Side-chain substitutions in a minibinder against an Acinetobacter phage tail protein

The binder covers a surface of β-strands and adjoining loops on a phage tail protein from Acinetobacter. This surface combines a cluster of glutamates, exposed hydrophobic side chains and backbone groups available for hydrogen bonding. The binder is a 63-residue helical miniprotein. All structures and binding outcomes described here are computational estimates, and none has been measured.

Target sequence: MAKKGVLGNGTNVWILHGTVPTLTKMACISELIFGDDTAAEVDNTCLEEVEVRTNDYGLSTPGEGSLKINTDPNNATHVIALDLADRKELVGIYVGWGDGVSIPTLTGGIVELPEDRTWSWCTAILRKNSVVIGLDALNNHTIPFKRQSKVTDEFRVGL

Starting binder sequence: PTLFEMQLEQIDGLSSEQKMAQTDQMLAELERKGNLSKEERRSQRRIFRLRNAIQQAIHRENN

A model of the two together, with the target as the first chain:
Amino acid sequence: MAKKGVLGNGTNVWILHGTVPTLTKMACISELIFGDDTAAEVDNTCLEEVEVRTNDYGLSTPGEGSLKINTDPNNATHVIALDLADRKELVGIYVGWGDGVSIPTLTGGIVELPEDRTWSWCTAILRKNSVVIGLDALNNHTIPFKRQSKVTDEFRVGL
Amino acid sequence: PTLFEMQLEQIDGLSSEQKMAQTDQMLAELERKGNLSKEERRSQRRIFRLRNAIQQAIHRENN
């Protein structure tokens, strides 16, 4: 029987970072949340006008997301991600859905996303939470990120 | 290469802010056209991803 929808299993995450742009595939991401955009109210309301809101949405405020790693100190991609978060570097986050297995490439600084897979991507500034340690649990980090763009979905072609 | 890809190559001597403005103009032209062909949608997606890289460059230059 064909399943309806796409499972989160088989999802892969890449981070675009660095002055010489590099795509780093993140190993063992346990959760990724992009967050929802909040439309910014245009701040043109005077104090005497606080009761009435008549405008459409102004510039969007991109949401906050997070990703979670079960941190492996021997995994270079985990170390890279935490270092990027410590430095608050603006990165690209590219997520390949579990409906394909293709990988992204770089051509002249342009990220190429194969069309045989669905992709979601944005730009974001990473931040690092402290490690979470618990009995009978893998040590983990949550890496919140403040998006600097909307999330773009590029659905696979050729169904 | 598409016309848009040839235009992208022509912006290589510009500042990051000028590249952003040119890229935004290209995207606006596609939006105004509407009813994009498959090739135009592929170009639109590639231009949008390029805009992402330019945004990262601007951030590095300002920090």

In the starting model, the binder's third helix lies along the site. Its Arg42, Arg45, Arg46 and Arg49 form salt bridges with the cluster made by target Glu112, Glu115 and Glu154. Farther along, the helix passes target Ile110, Trp121 and Thr123 and ends near target Leu90 and Thr19. Each round makes one substitution in the current lead, the best design up to that point.

Round 1. Phe48Lys replaces an aromatic residue of the third helix that rests against target Trp121. Predicted affinity goes up, and the substitution is carried forward. Lys48 also lies against Trp121, so the contacts alone do not explain the gain. Possibly its methylene groups cover the indole adequately while its charged tip suits the solvent and the generally acidic site.

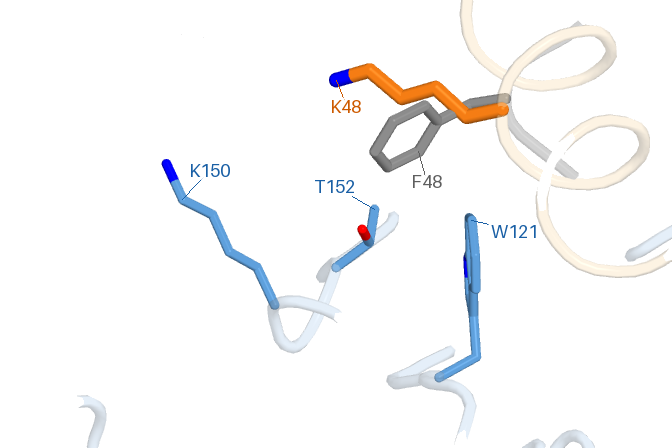
Phe48Lys beside target Trp121, Lys150 and Thr152, with the old side chain in gray, the new one in orange and target residues in blue. Only one of the repeated predictions is pictured each time, with dashes for its possible hydrogen bonds; only those that persist from model to model count as bonds in the text.

Round 2. Ala53Gln lengthens a binder side chain that only grazes target Leu16 and Gly109. With it in place, predicted binding rises, and Gln53 joins Lys48 in the current lead. The glutamine contacts target Leu16 and Ile110 and hydrogen bonds to the backbone of Gly109 and Val111. These additions appear to outweigh the cost at binder Gln56, which loses its packing against target Leu16 and a hydrogen bond to the Gly92 backbone.

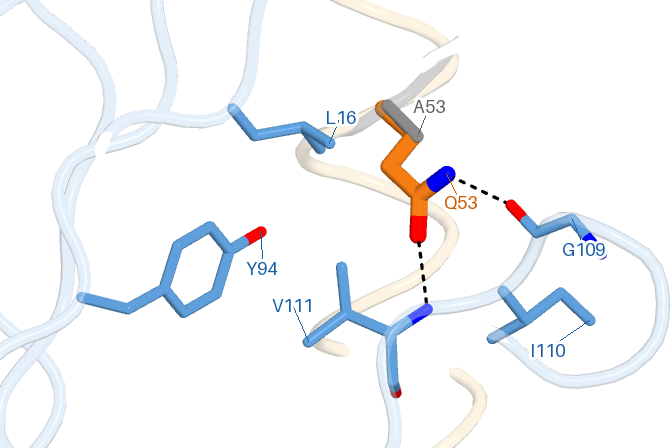
Ala53Gln with target Leu16, Tyr94, Gly109, Ile110 and Val111.

Round 3. Arg49Lys alters a binder residue that forms salt bridges with target Glu112 and Glu154, hydrogen bonds to the Val111 backbone and lies against Leu113 and Trp121. On this prediction, the substitution would make binding much weaker, and Arg49 stays. The variant cannot be placed reliably on the target. Positive charge alone seems insufficient, probably because a lysine amine cannot span as many partners as a broad guanidinium group.

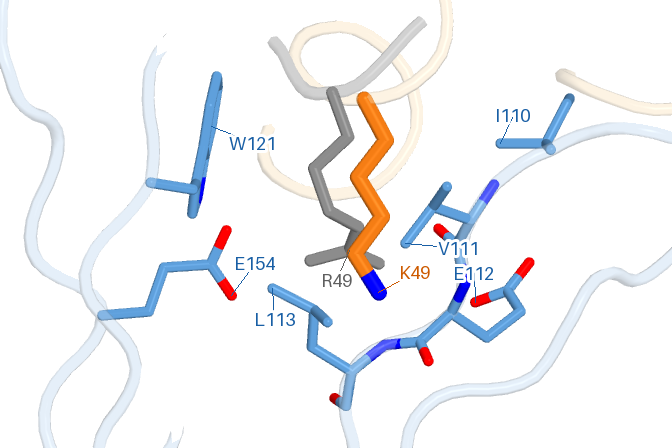
Arg49Lys, laid onto the earlier design's pose, with target Val111, Glu112, Leu113, Trp121 and Glu154.

Round 4. Arg49Tyr puts an aromatic ring in place of the same arginine, which links target Glu112, Glu154 and the Val111 backbone. Relative to the current lead, it is predicted to strongly disfavor complex formation and is dropped. No dependable bound arrangement emerges. Tyrosine could in principle pack against target Trp121, but it cannot form salt bridges, which suggests that the position needs both the charge and the shape of arginine.

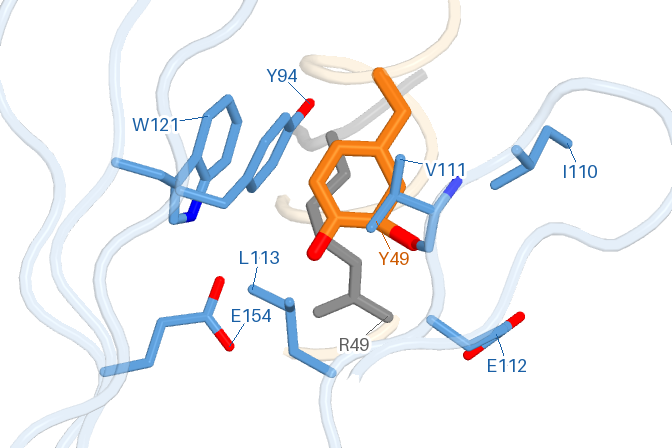
Arg49Tyr among target Tyr94, Val111, Glu112, Trp121 and Glu154.

Round 5. Arg60Thr shortens a residue near the binder's C terminus that leans on Thr19 in a target loop. Predicted affinity drops sharply, and Arg60 is retained. Thr60 still touches Thr19, but binder Gln55 loses its contact with target Leu90 and its hydrogen bonds to Thr123 and the Gln148 backbone. Binder Gln56 gains a bond to the target Gly92 backbone and a contact with Thr123. The end of the helix may therefore settle in a less favorable way.

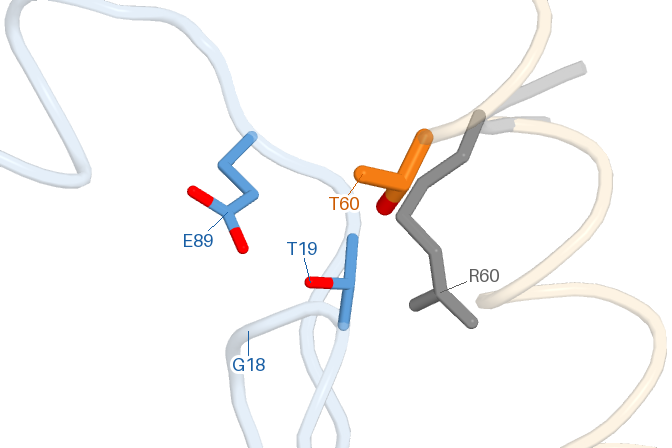
Arg60Thr near target Gly18, Thr19 and Glu89.

Round 6. Gln56Asp replaces a binder glutamine that hydrogen bonds to the backbone of target Leu16 and Leu90 and sits against Leu90 and Val91. With aspartate in place, modelled binding falls steeply, and the current lead is unchanged. The complex is too uncertain for contacts to be assigned. Aspartate is shorter, charged and lacks a side-chain hydrogen bond donor, so it probably cannot link the two backbone segments.

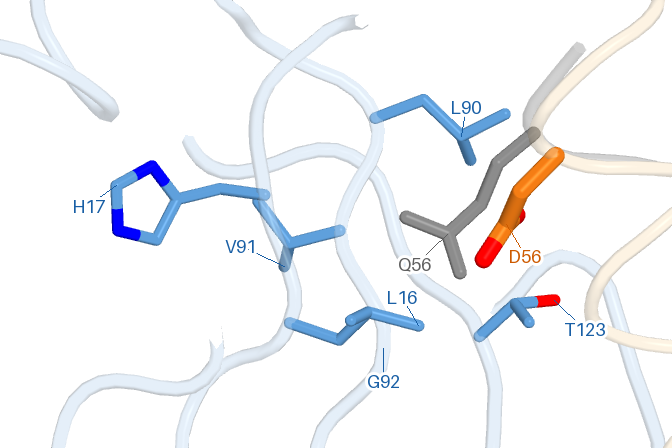
Gln56Asp with target Leu16, His17, Leu90, Val91, Gly92 and Thr123.

Round 7. Leu50Ile exchanges a binder leucine that contacts target Ile110 for its isomer. On this prediction, binding would be weaker, so Leu50 remains. Ile50 meets the same target residue, and the contacts offer no explanation. Branching at the β carbon may fit less closely or suit the helix less well.

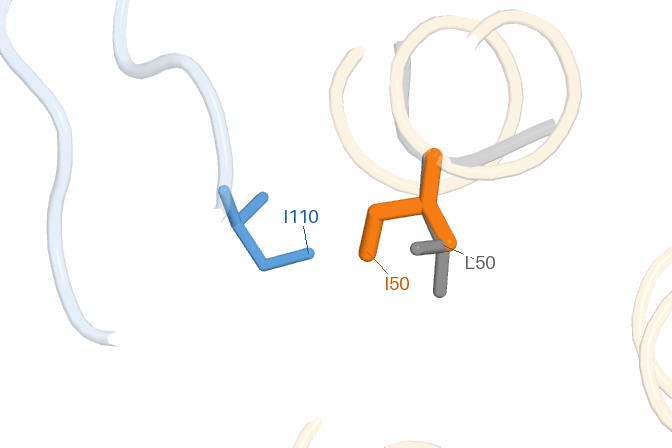
Leu50Ile next to target Ile110.

Round 8. Gln56Lys places a long, positive side chain where the binder's glutamine bonds to the backbone of target Leu16 and Leu90. Relative to the current lead, it seems in the model to disfavor complex formation greatly, and it is not kept. The binder's position on the target is left unresolved. Since replacements of either charge fare poorly, the likely requirement is a neutral amide that can both donate and accept hydrogen bonds.

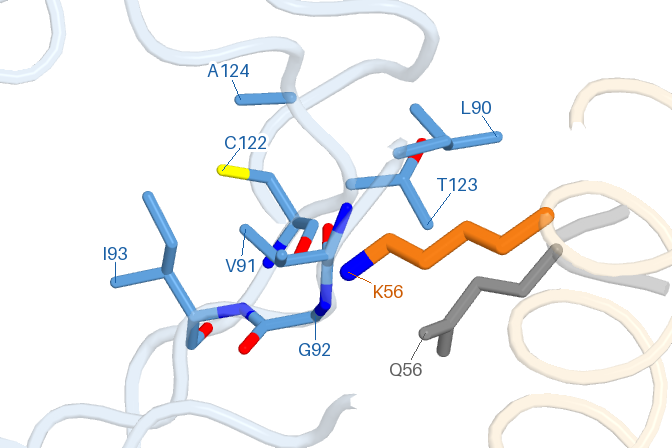
Gln56Lys, superimposed on the earlier design's pose, with target Leu90, Val91, Gly92 and Thr123.

Round 9. Arg60Glu reverses the charge of the binder residue resting on target Thr19. Computed affinity is far lower, and the substitution is set aside. There is no trustworthy bound model to inspect. Repulsion from nearby target Glu89 could contribute, but neutral threonine is also costly, so the loss of arginine's reach or positive charge is a more general explanation.

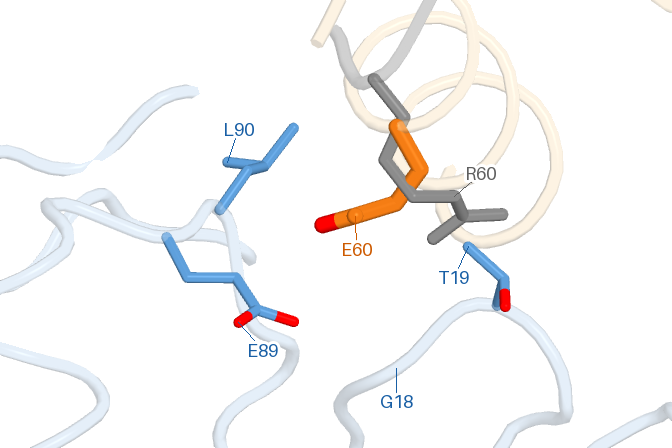
Arg60Glu with target Gly18, Thr19, Glu89 and Leu90.

Round 10. Arg45His changes a binder arginine that, in the current lead, lies against target Glu154. With histidine in place, predicted binding falls by a wide margin, and Arg45 is kept. His45 still contacts Glu154, while binder Gln55 loses its hydrogen bond to the target Gln148 backbone. These modest changes hardly account for so large an effect. A shorter, mostly neutral side chain may complement the glutamate cluster poorly.

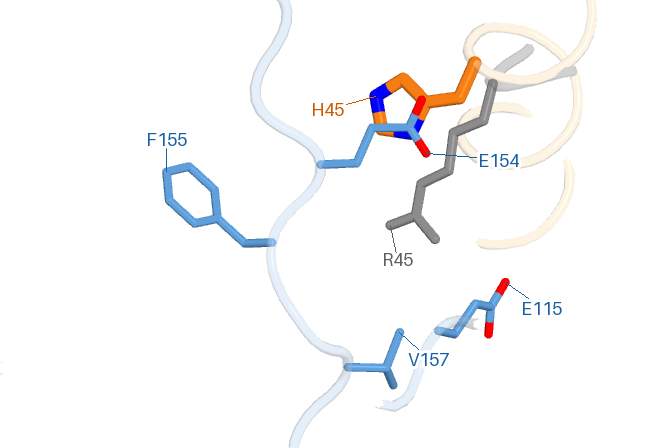
Arg45His beside target Glu115, Glu154, Phe155 and Val157.

Round 11. His59Leu introduces an aliphatic side chain where the binder's imidazole meets target Leu90. On this prediction, it would make binding far weaker, and His59 stays. The variant adopts no well-defined position on the target. Although its partner is a leucine, hydrophobicity alone appears inadequate here, and the flat shape or polarity of the ring may matter.

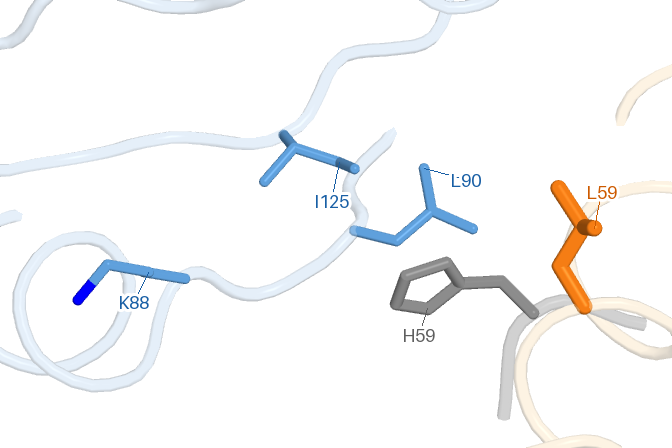
His59Leu with target Lys88, Leu90 and Ile125.

Round 12. Phe4Leu alters a residue in the binder's first helix that has no persistent contact with the target in the current lead. The substitution is predicted to disfavor complex formation, and Phe4 is retained. Leu4 likewise makes no lasting contact, so the interface does not explain the result. An indirect effect on packing between the binder's helices is possible.

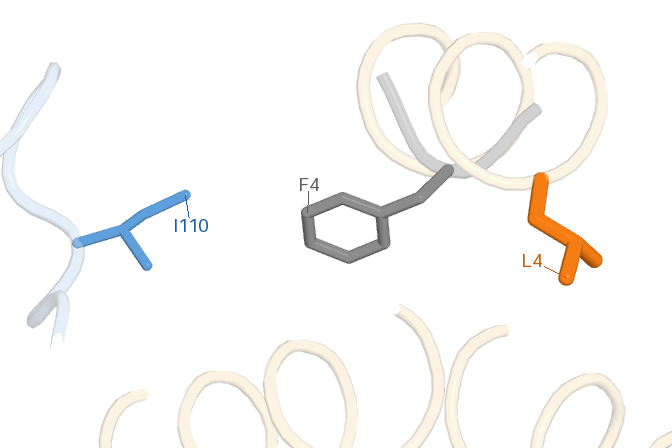
Phe4Leu shown with target Ile110.

Round 13. Lys48Val puts a short, branched residue in place of the binder lysine lying on target Trp121. Predicted affinity goes down, and Lys48 remains. Valine touches Trp121, as phenylalanine and lysine both do. Because lysine is preferred over each of these hydrophobic residues, its advantage plausibly comes from flexibility, charge or helix propensity.

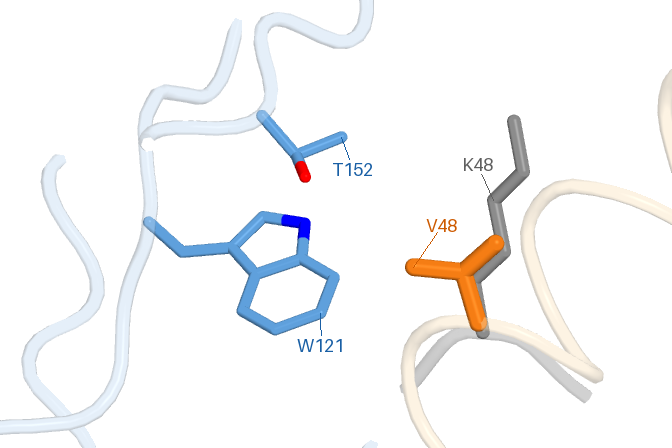
Lys48Val beside target Trp121 and Thr152.

Round 14. Arg60Gly removes the binder side chain that contacts target Thr19. With glycine in place, expected binding falls sharply, and the variant is discarded. It yields no convincing bound structure. Glycine may loosen the end of the helix, but the large losses with threonine and glutamate as well point to a contribution from the long, positive side chain itself.

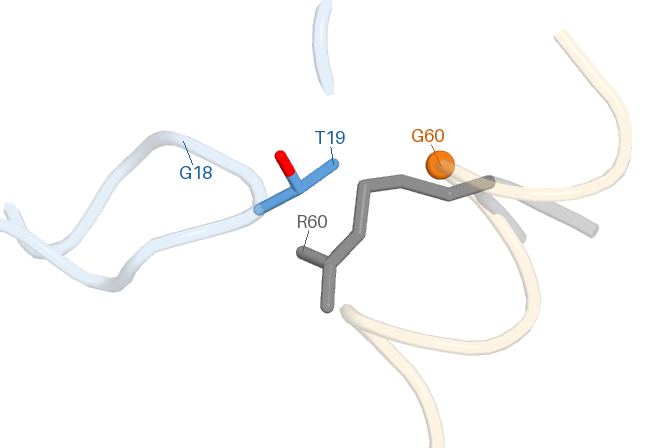
Arg60Gly near target Gly18 and Thr19.

Round 15. His59Arg replaces the binder ring that rests on target Leu90 with a long, charged side chain. On this prediction, binding would be much weaker, so the current lead stands. Its placement is too doubtful to define new contacts. Neither leucine nor arginine substitutes for histidine, consistent with a preference for a compact, polar ring.

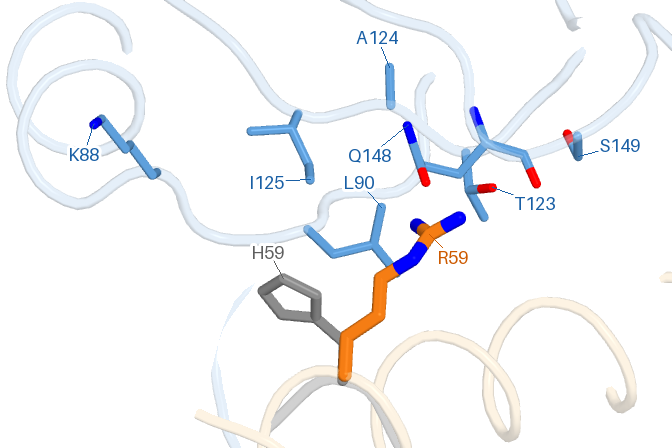
His59Arg, laid onto the earlier design's pose, with target Lys88, Leu90, Ile125, Gln148 and Ser149.

Round 16. Asn52Gly removes a binder side chain that sits against target Trp121 and Thr123. Relative to the current lead, it is predicted to strongly favor complex formation, and it is carried forward. Gly52 makes only glancing contact with Thr123, so added contacts at this position do not explain the gain. Glycine usually destabilizes a helix, but here the removal of bulk may let the helix seat better against the strands, or avoid burying an unpaired amide.

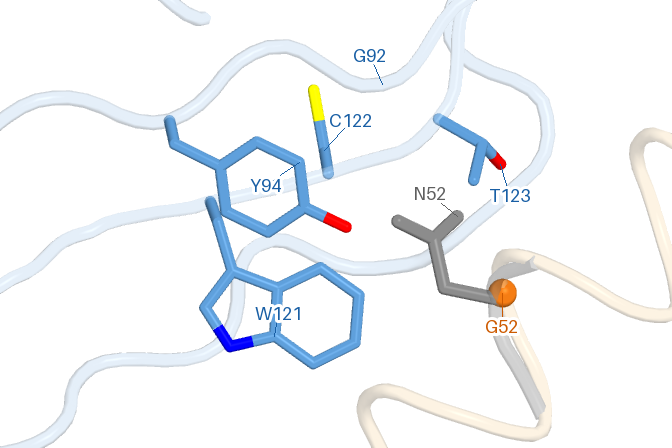
Asn52Gly with target Gly92, Tyr94, Trp121, Cys122 and Thr123.

Round 17. Arg46Phe replaces a binder arginine that forms a salt bridge with target Glu112. Computed affinity goes down, and Arg46 is kept. Phe46 lies against target Ile110 instead, while binder Phe4 and Leu8, which both touch Ile110 in the current lead, lose that contact. The ring thus appears to give up a salt bridge only to compete for a hydrophobic surface that is already covered.

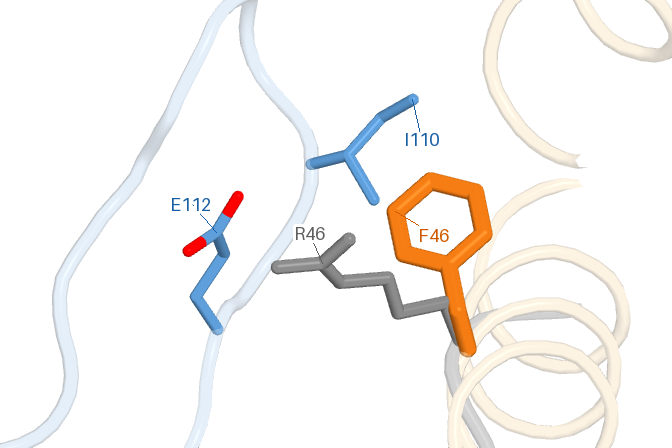
Arg46Phe beside target Ile110 and Glu112.

The best design overall is that of round 16, which carries Phe48Lys, Asn52Gly and Ala53Gln. It is predicted to bind far better than the starting design, and its interface is modelled with confidence.

Final binder sequence: PTLFEMQLEQIDGLSSEQKMAQTDQMLAELERKGNLSKEERRSQRRIKRLRGQIQQAIHRENN

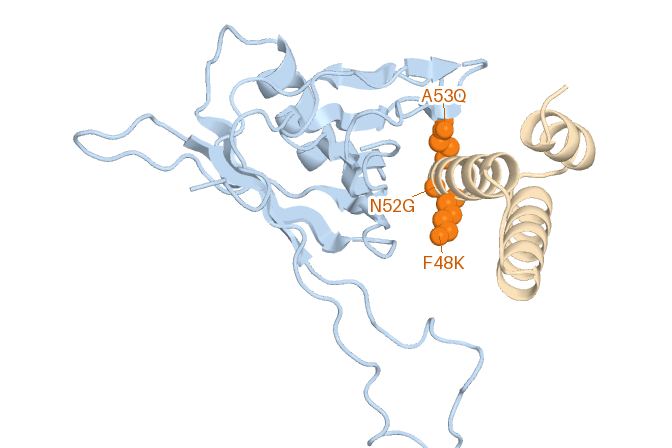
The whole final complex, with the target in pale blue, the binder in pale orange and the side chains that differ from the start as orange spheres.

The predictions favor a helix that presents arginines to the target's glutamate cluster. Binder Arg49 is central, joining target Glu112, Glu154 and the Val111 backbone, with support from binder Arg45 and Arg46. Binder Arg42 pairs with target Glu115, although its contribution is untested. Glutamines at binder positions 53 and 56 suit the exposed target backbone, and Gln55, also untested, adds hydrogen bonds to target Thr123 and Gln148. Among the residues compared, the models prefer binder Lys48 against target Trp121, Leu50 against Ile110, His59 against Leu90 and Arg60 against Thr19, along with phenylalanine at position 4 and glycine over asparagine at position 52.

The predictions argue against replacing the arginines at binder positions 45, 46, 49 and 60, even with lysine at 49. They also disfavor a charge at position 56, β-branched residues at 48 and 50, and leucine or arginine at 59. Extra hydrophobicity brings no predicted benefit where it is tried, and the favored binder instead combines well-placed polar side chains with minimal bulk opposite target Thr123 at position 52.